The target is the disulphide bond corrector protein DsbC from Polyangia, or possibly one domain of it: MKKILTIAALLTALTGTAFAATNYDLTIEKPAAKVNVKAVAAVKLTAKGVYRINREFPARLSLTAPDGVTLDRTKLMAADAKITEKELKFEIGLTASTAGKKTITGELRGAVCNDADCIPFTEKVSIEVGVAAQ

The starting design is a 63-residue minibinder: PSPAFRRRVAEIYERMRRRLGPRRFRRFDRLMRRYYRRVRRRAGDEGYLRFLLRMAPAWEALQ

Modelled complex:
């Protein structure tokens, strides 16, 4: 009997969709945004199966804003995250000064662990925000 | 554990002590100690060395 059900990859077996790994999923929450109005995006990592978010590894989110976007912070630390047993979530405050498509890039670091092992991760993130004129 | 294993682990720990500074090294050490016996039980000395070599760069890359 083949245990093909490492099919954790079946959500992302098509590759390139959200860079999901067998041990976690990465989700970007995009806001509705308008010029000069504060909006909140989120980067969320959900641990899968027997893995849990490890609180001892200091989670980080580093961000680069494009022209026309001001971020409340470009470096977020574990204290800035909402962390549950299965979820690591960073909320990102942003204000765009011009309309159009804006891409915020960044890097999420952390670890998911179980009773036997710890897996550190480094995930590139890309947050695309459509900014409406007022 | 073999002398080669102990030497390899000591080298990595000394490097991490220098690069992380005392506060971050203490947290790194605490996490690694929690898994020392668990990983060695399942994958031996070599398994722990692989685990350490995976974890160490991840800690070093934090800002």
């Amino acid at each position: 009997m083949k245990k093909i059900l490492t099919i954790a990859a079946l959500l992302t077996a098509l590759t390139g969709t959200a860079f999901a790994a067998t041990n976690y999923d990465l989700t970007i929450e995009k806001p509705a945004a308008k010029v000069n109005v504060k909006a909140v995006a989120a980067v969320k990592l959900t641990a899968k199966g027997v893995y849990r978010i490890n609180r001892e590894f200091p989670a980080r989110l580093s961000l680069t804003a494009p022209d026309g976007v001001t971020l409340d912070r470009t470096k977020l630390m574990a204290a800035d995250a909402k962390i549950t047993e299965k979820e690591l979530k960073f909320e990102i405050g942003l204000t765009a000064s011009t309309a159009g498509k804006k891409t915020i890039t960044g890097e999420l670091r952390g670890a998911v662990c179980n009773d036997a092992d710890c897996i550190p991760f480094t995930e590139k993130v890309s947050i695309e925000v459509g900014v409406a004129a007022q | 554990p073999s002398p080669a294993f102990r030497r390899r682990v000591a080298e990595i720990y000394e490097r991490m002590r220098r690069r992380l500074g005392p506060r971050r090294f203490r947290r790194f050490d605490r996490l690694m100690r929690r898994y020392y016996r668990r990983v060695r039980r399942r994958a031996g000395d070599e398994g722990y060395l692989r685990f350490l070599l995976r974890m160490a760069p991840a800690w070093e890359a934090l800002q």

All structures and outcomes here are computed, so each verdict reflects a predicted interface and not a measured affinity.

The site centres on the target's nonpolar Phe57, Pro58, Cys118 and Pro120. Around them lie the acidic Glu56, Asp115 and Asp117 and the basic Arg60 and Arg109. The binder's second helix runs past Glu56 and the loop at Asp115 and Ala116, while its third helix covers the nonpolar patch. Each round mutates the incumbent, the best design so far.

Round 1 combines R27M, L31M and A58L. In the binder's second helix, Arg27 hydrogen-bonds to the backbone of target Glu56 and Leu31 rests against that residue; in the third, Ala58 meets Phe57 and Pro120. The predicted loss is large, and no reliable complex emerges. Leucine may be too bulky at position 58, although the other mutations could also be responsible.

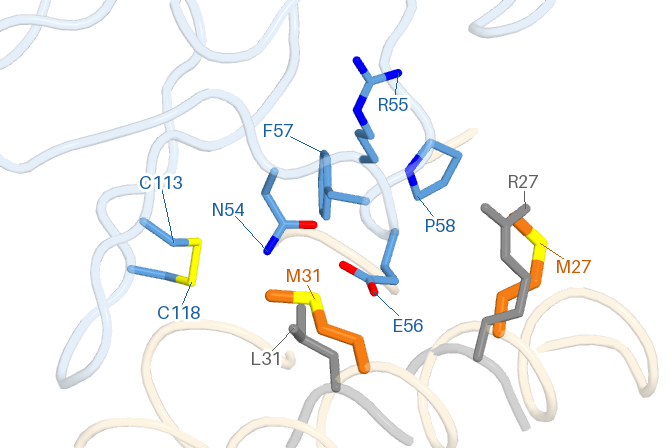
L31M and R27M near target Glu56, Phe57 and Cys118, with old side chains gray, new ones orange and target residues blue. Here and below, any dashes link polar atoms that lie close in one sampled model; the discussion ignores those that don't recur across predictions.

Round 2 makes Y35Q, W59F and L62E. Binder Tyr35 hydrogen-bonds to the backbone of target Asn114 and lies along Ala116 to Cys118. Trp59 and Leu62 both cover target Phe57 and Pro58, with Leu62 also reaching Arg60 and Arg109. Predicted affinity is much lower, and the binder's placement becomes uncertain. A carboxylate against the nonpolar patch is a plausible cause, since burying a charge costs it its water.

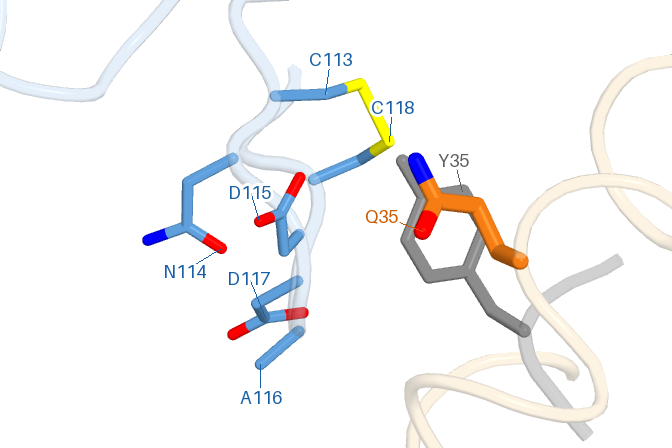
Y35Q beside the target stretch from Cys113 to Cys118.

Round 3 tries Y35F and L62M at two of those contact positions, plus A43R, where alanine has no lasting contact. The result is a predicted loss. Phe35 still lines the target loop but cannot hydrogen-bond to Asn114, Met62 trades target Arg60 for Gly110, and Arg43 grazes Ala116 and Asp117. The missing hydroxyl may contribute, but its effect is not isolated.

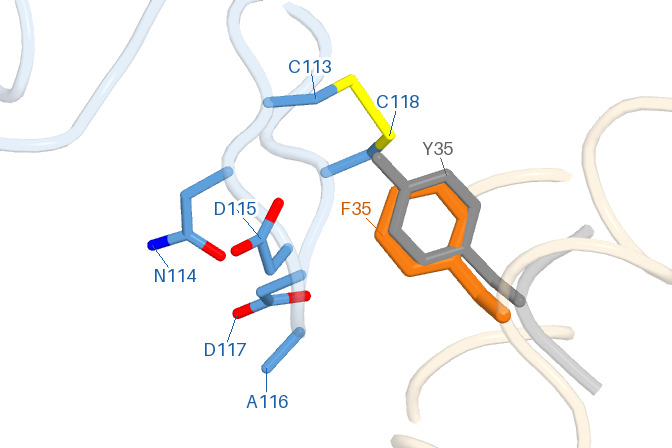
Y35F with target Asn114, Asp115, Ala116 and Cys118.

Round 4 introduces L31F, Y35F and L62F, replacing side chains that touch target Glu56, the Asn114 region and the Phe57 patch, respectively. Predicted affinity is lower. Yet Phe31 reaches target Asn54, Phe57, Cys113 and Cys118, and the binder's backbone gains hydrogen bonds to Arg60 and Arg109. These contacts do not explain the loss, though the bond from position 35 to Asn114 is again absent.

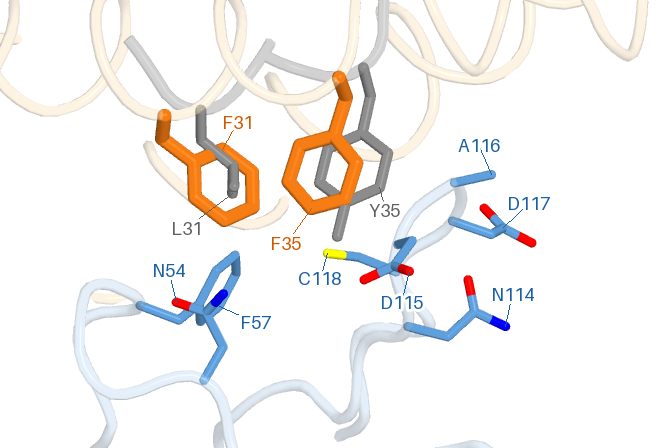
Y35F and L31F among target Asn54, Phe57, Asn114 and Cys118.

Round 5 brings R34N, R38N and A61Y. Binder Arg34 forms a salt bridge with target Glu56, Arg38 lies against Asp115 and bonds to its backbone, and Ala61 only brushes Arg109. A large predicted loss follows. Asn38 keeps the backbone bond and Tyr61 settles on Arg109, but Asn34 loses hold of the target. Removing two long, positive side chains from an acidic rim is the likely cost.

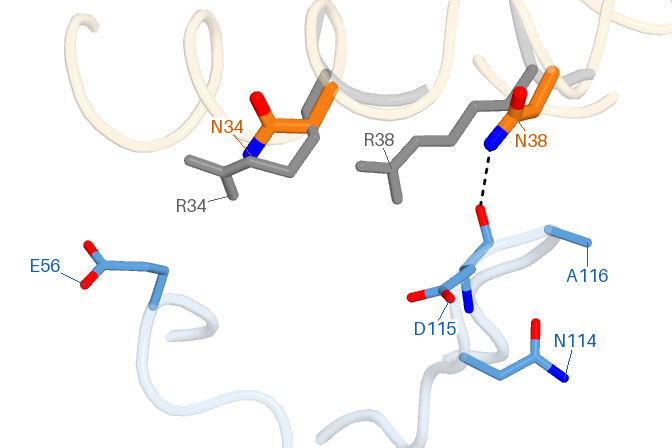
R38N and R34N with target Glu56 and Asp115.

Round 6 tests R30K, R38I and A61G. Of the old binder residues, only Arg38 is firmly engaged, at Asp115; Arg30 skims Glu56 and Ala61 skims Arg109. Predicted affinity is about the same, so the incumbent stays. Ile38 largely lets go, while Lys30 forms a salt bridge with Glu56, the Gly61 backbone bonds to Arg109, and binder Arg42 bonds to the backbone of Ala116. The gains may offset the loss.

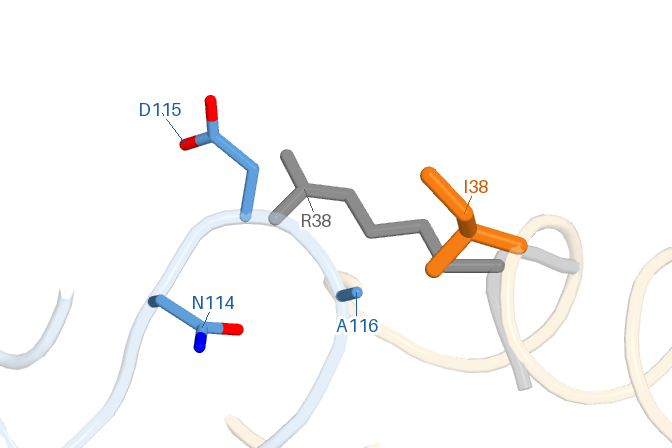
R38I beside target Asn114, Asp115 and Ala116.

Round 7 applies R38K, R42L and L62Y, where the binder holds Asp115, lightly touches Ala116 and covers the Phe57 patch, respectively. The predicted loss is large. Lys38 scarcely reaches Asp115, Leu42 stays marginal, and Tyr62 contacts Arg60 and Arg109 but leaves Phe57 and Pro58. Uncovering that nonpolar surface probably contributes.

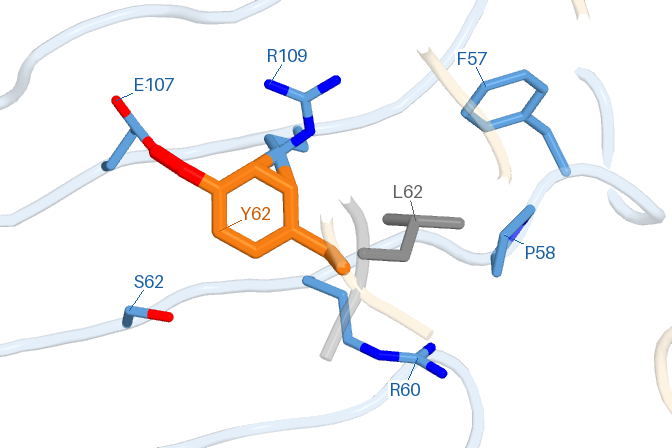
L62Y with target Phe57, Pro58, Arg60 and Arg109.

Round 8 joins R27A, Y35R and L62M, altering the binder's hydrogen-bond partners for the Glu56 and Asn114 backbones and its leucine over Phe57. Predicted affinity falls sharply. There is no dependable model of the complex, so the idea that disturbing these contacts together unseats the binder remains a guess.

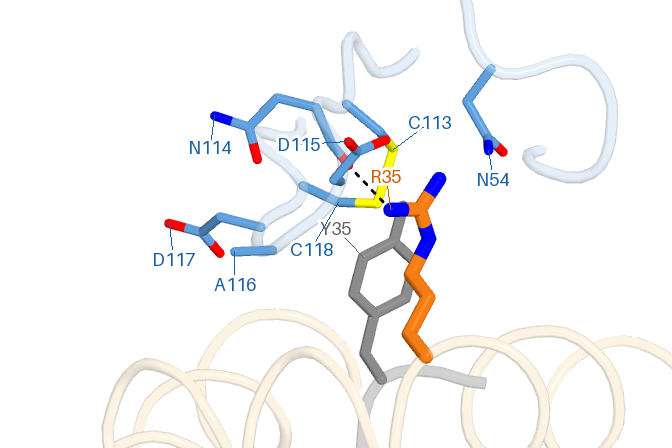
Y35R near target Asn54, Asn114 and Cys118.

Round 9 makes Y13M, F51M and W59F. Binder Tyr13, in the first helix, has no regular target contact; in the third, Phe51 touches Cys118 and Trp59 covers Phe57 and Pro58. This gives a predicted gain, and the variant becomes the incumbent. Met51 reaches Asp117 as well as Cys118, and Phe59 keeps the tryptophan's partners. In the second helix, Tyr35, Val39 and Arg42 pick up target Cys113, Ala116 and Asp115, respectively, while Tyr35 leaves Ala116 and the hydrogen bonds to the Glu56 and Asn114 backbones disappear. Slimmer nonpolar side chains may let the helices seat better, but no single mutation can be credited.

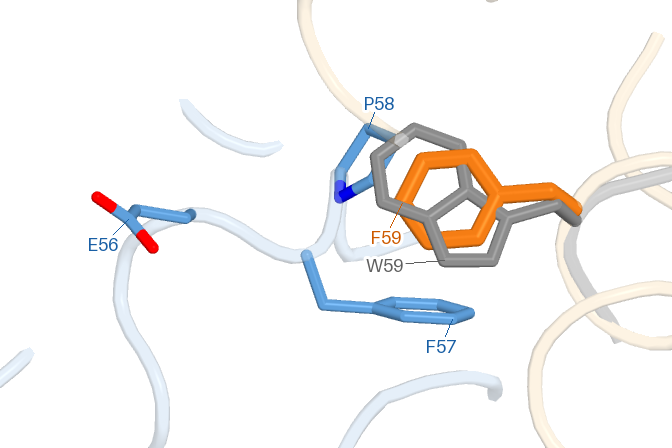
W59F next to target Glu56, Phe57 and Pro58.

Round 10 changes the third helix with R54H, M55I and L62Y. Binder Arg54 pairs with target Asp117, bonds to the Cys118 backbone and lies on Pro120. Met55 spans Phe57, Cys118 and Pro120, and Leu62 touches Phe57, Pro58 and Arg109. Predicted affinity is far lower, with no trustworthy binding geometry. Histidine is probably too short and too weakly charged to replace arginine, and branched isoleucine and bulky tyrosine may fit the patch poorly.

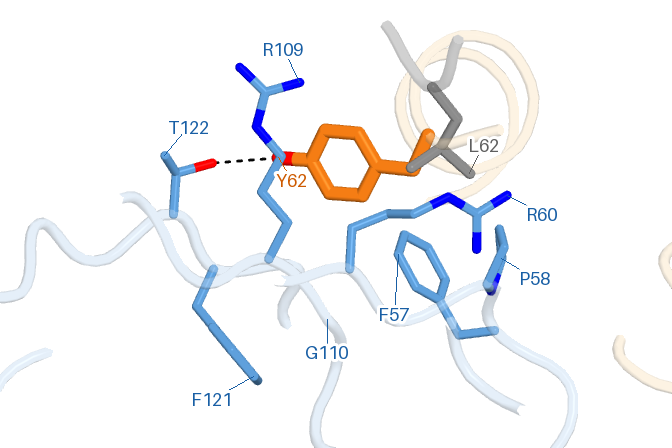
L62Y amid target Phe57, Pro58, Arg60 and Arg109.

Round 11 introduces R8A in the binder's first helix and Y48F and P57G in its third. None of the old residues is in sustained contact with the target. Predicted affinity is higher, and all three mutations are carried forward. The new residues also stay off the interface. Elsewhere, binder Arg27 bonds to the backbone of target Arg55, Arg30 takes over from Arg34 in packing against Glu56, and Arg24 comes near the like-charged Arg60. The effect appears indirect; removing a proline from within a helix may relax the scaffold.

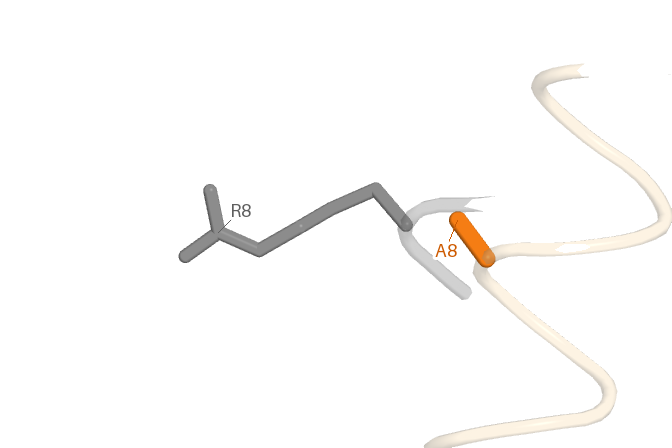
R8A, with no target residue close enough to be drawn.

Round 12 pairs R27K with R30K. Binder Arg27 now bonds to the backbones of target Arg55 and Glu56, and Arg30 forms a salt bridge with Glu56. The prediction is essentially unchanged, and the incumbent remains. Lys27 only grazes Glu56, while Lys30 touches it without the salt bridge, suggesting that these polar links add little.

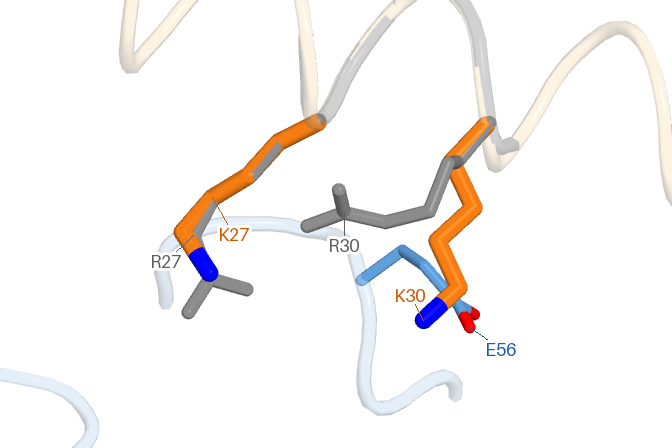
R27K and R30K beside target Glu56, with the old binder laid onto the new pose.

Round 13 makes R24L and R27A, replacing the binder arginine near target Arg60 and the one bonded to the Arg55 and Glu56 backbones. A predicted gain makes this the new incumbent. Leu24 rests on Pro58, Ala27 hardly reaches Glu56, and binder Arg34 packs against Glu56 again. Exchanging charge repulsion for a nonpolar contact plausibly outweighs the lost hydrogen bonds, though the two mutations are not tested separately.

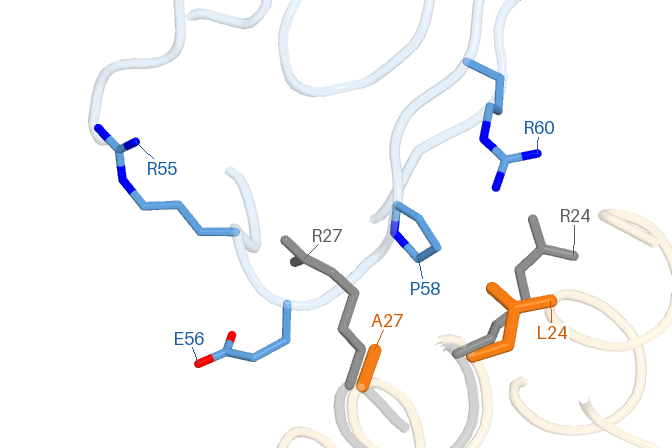
R24L and R27A with target Arg55, Glu56, Pro58 and Arg60.

Round 14 tries R38Y, R42N and L62I. Binder Arg38 has a salt bridge to target Asp115, and Arg42 lies over Asp115 and Ala116. Leu62 touches Phe57, Pro58, Arg60 and Arg109, and its backbone bonds to Arg60. The outcome is a large predicted loss. Tyr38 keeps contact with Asp115 but has no charge to pair with it, Asn42 adds a bond to that residue's backbone, and Ile62 loses Arg60 altogether. Weakening both ends of the interface may account for the drop.

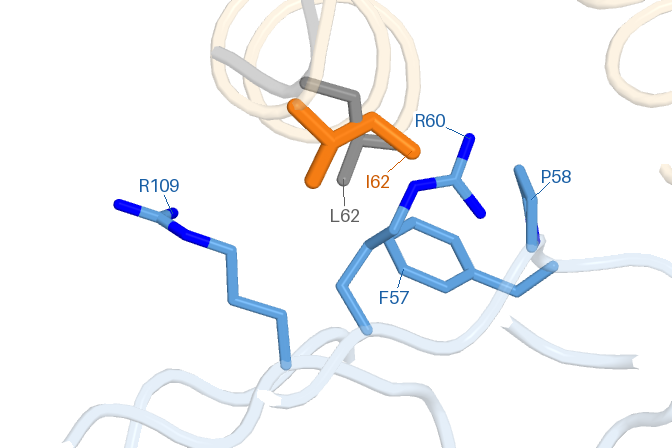
L62I with target Phe57, Pro58, Arg60 and Arg109.

Round 15 combines Y35I, R42W and L62Q. Binder Tyr35 now sits against target Cys113 and Cys118, while Arg42 and Leu62 have the contacts just described. Predicted affinity is much lower, and the binder finds no convincing position. A polar amide on the nonpolar patch would echo the glutamate of round 2, but the other two mutations may share the blame.

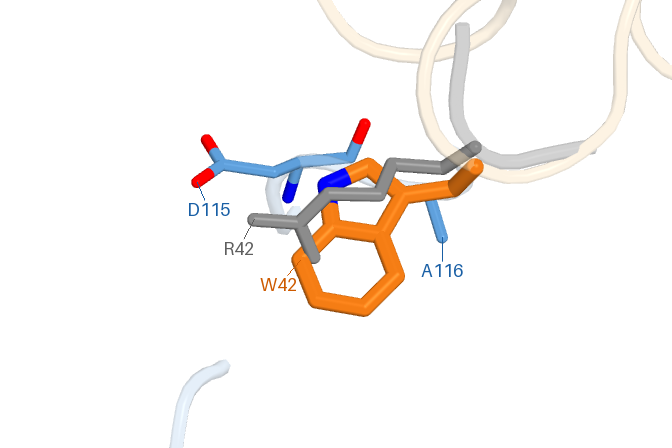
R42W by target Asp115 and Ala116, with the variant laid onto the earlier design's pose.

Round 16 applies Y35Q and R42A to the binder's contacts with those two cysteines and with the Asp115 loop. Predicted affinity holds level, and neither mutation is kept. Gln35 retains Cys118 and Ala42 retains Ala116, so neither large side chain seems essential in this incumbent. With Y35Q and W59F both accommodated, suspicion for round 2 falls on L62E, although the backgrounds differ.

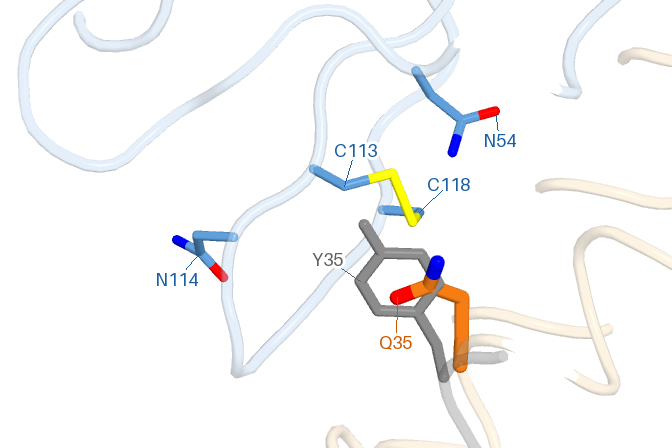
Y35Q near target Asn54, Cys113, Asn114 and Cys118.

Round 17 tests Y35R and R42A at the same contacts, together with L62M over the Phe57 patch. There is no clear predicted change, and the incumbent stands. Arg35 bonds to the backbone of target Asn114 and touches Cys118, while Ala42 stays on the loop. Met62 keeps the leucine's packing partners without the backbone bond. Binder Ala43 gains Ala116, and Ala58 loses Phe57. A flexible nonpolar chain appears adequate at position 62 in this setting.

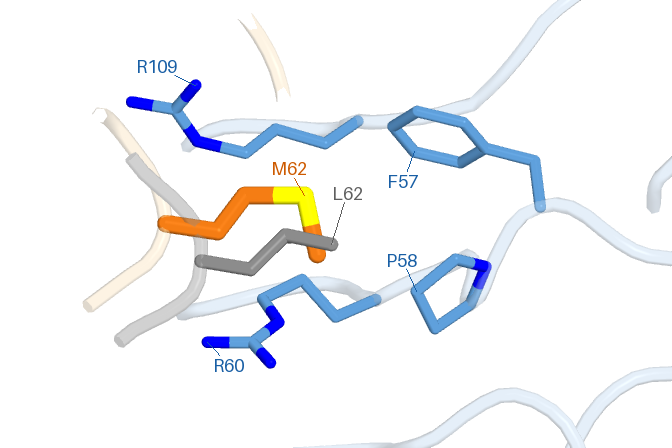
L62M among target Phe57, Pro58, Arg60 and Arg109.

Round 18 makes L24I and A58W, where binder Leu24 touches target Pro58 and Ala58 faces Phe57 and Pro120. The predicted loss is large, leaving no credible complex to inspect. As in round 1, enlarging position 58 accompanies the collapse, which suggests a tight space, though neither round isolates it.

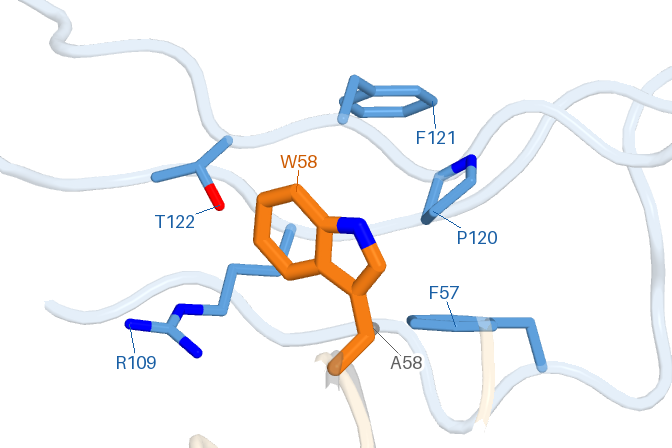
A58W with target Phe57, Arg109 and Pro120.

The best design overall comes from round 13. It carries R8A, Y13M, R24L, R27A, Y48F, F51M, P57G and W59F, and its predicted affinity is far higher than that of the start, with a confidently modelled interface: PSPAFRRAVAEIMERMRRRLGPRLFRAFDRLMRRYYRRVRRRAGDEGFLRMLLRMAGAFEALQ

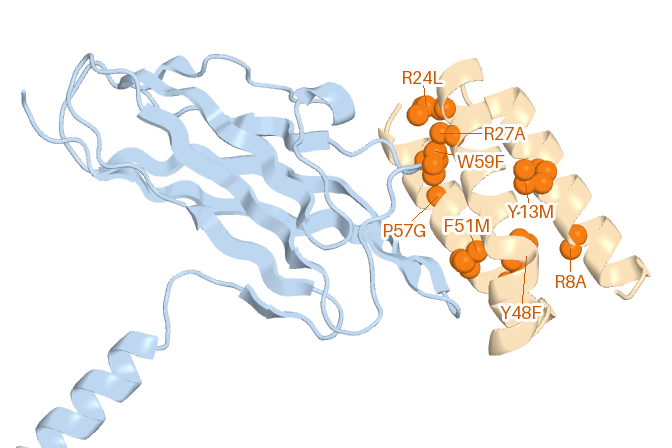
The whole final complex, with the target pale blue, the binder pale orange and side chains that differ from the start as orange spheres.

The predictions favor a binder that covers target Phe57, Pro58, Cys118 and Pro120 with moderately sized nonpolar side chains: Leu24, Leu31, Met51, Met55, Phe59 and Leu62, around a small Ala58. They also favor long, positive side chains at the acidic rim, with binder Arg34, Arg38 and Arg54 paired to target Glu56, Asp115 and Asp117. Binder positions 27, 30, 35 and 42 are more forgiving in the later designs, and a third helix without its proline may help.

Because the mutations come in groups, the cautions are inferences. The predictions disfavor bulk at position 58, charged or polar groups at 62, a positive charge facing target Arg60, and loss of the rim arginines without compensating contacts.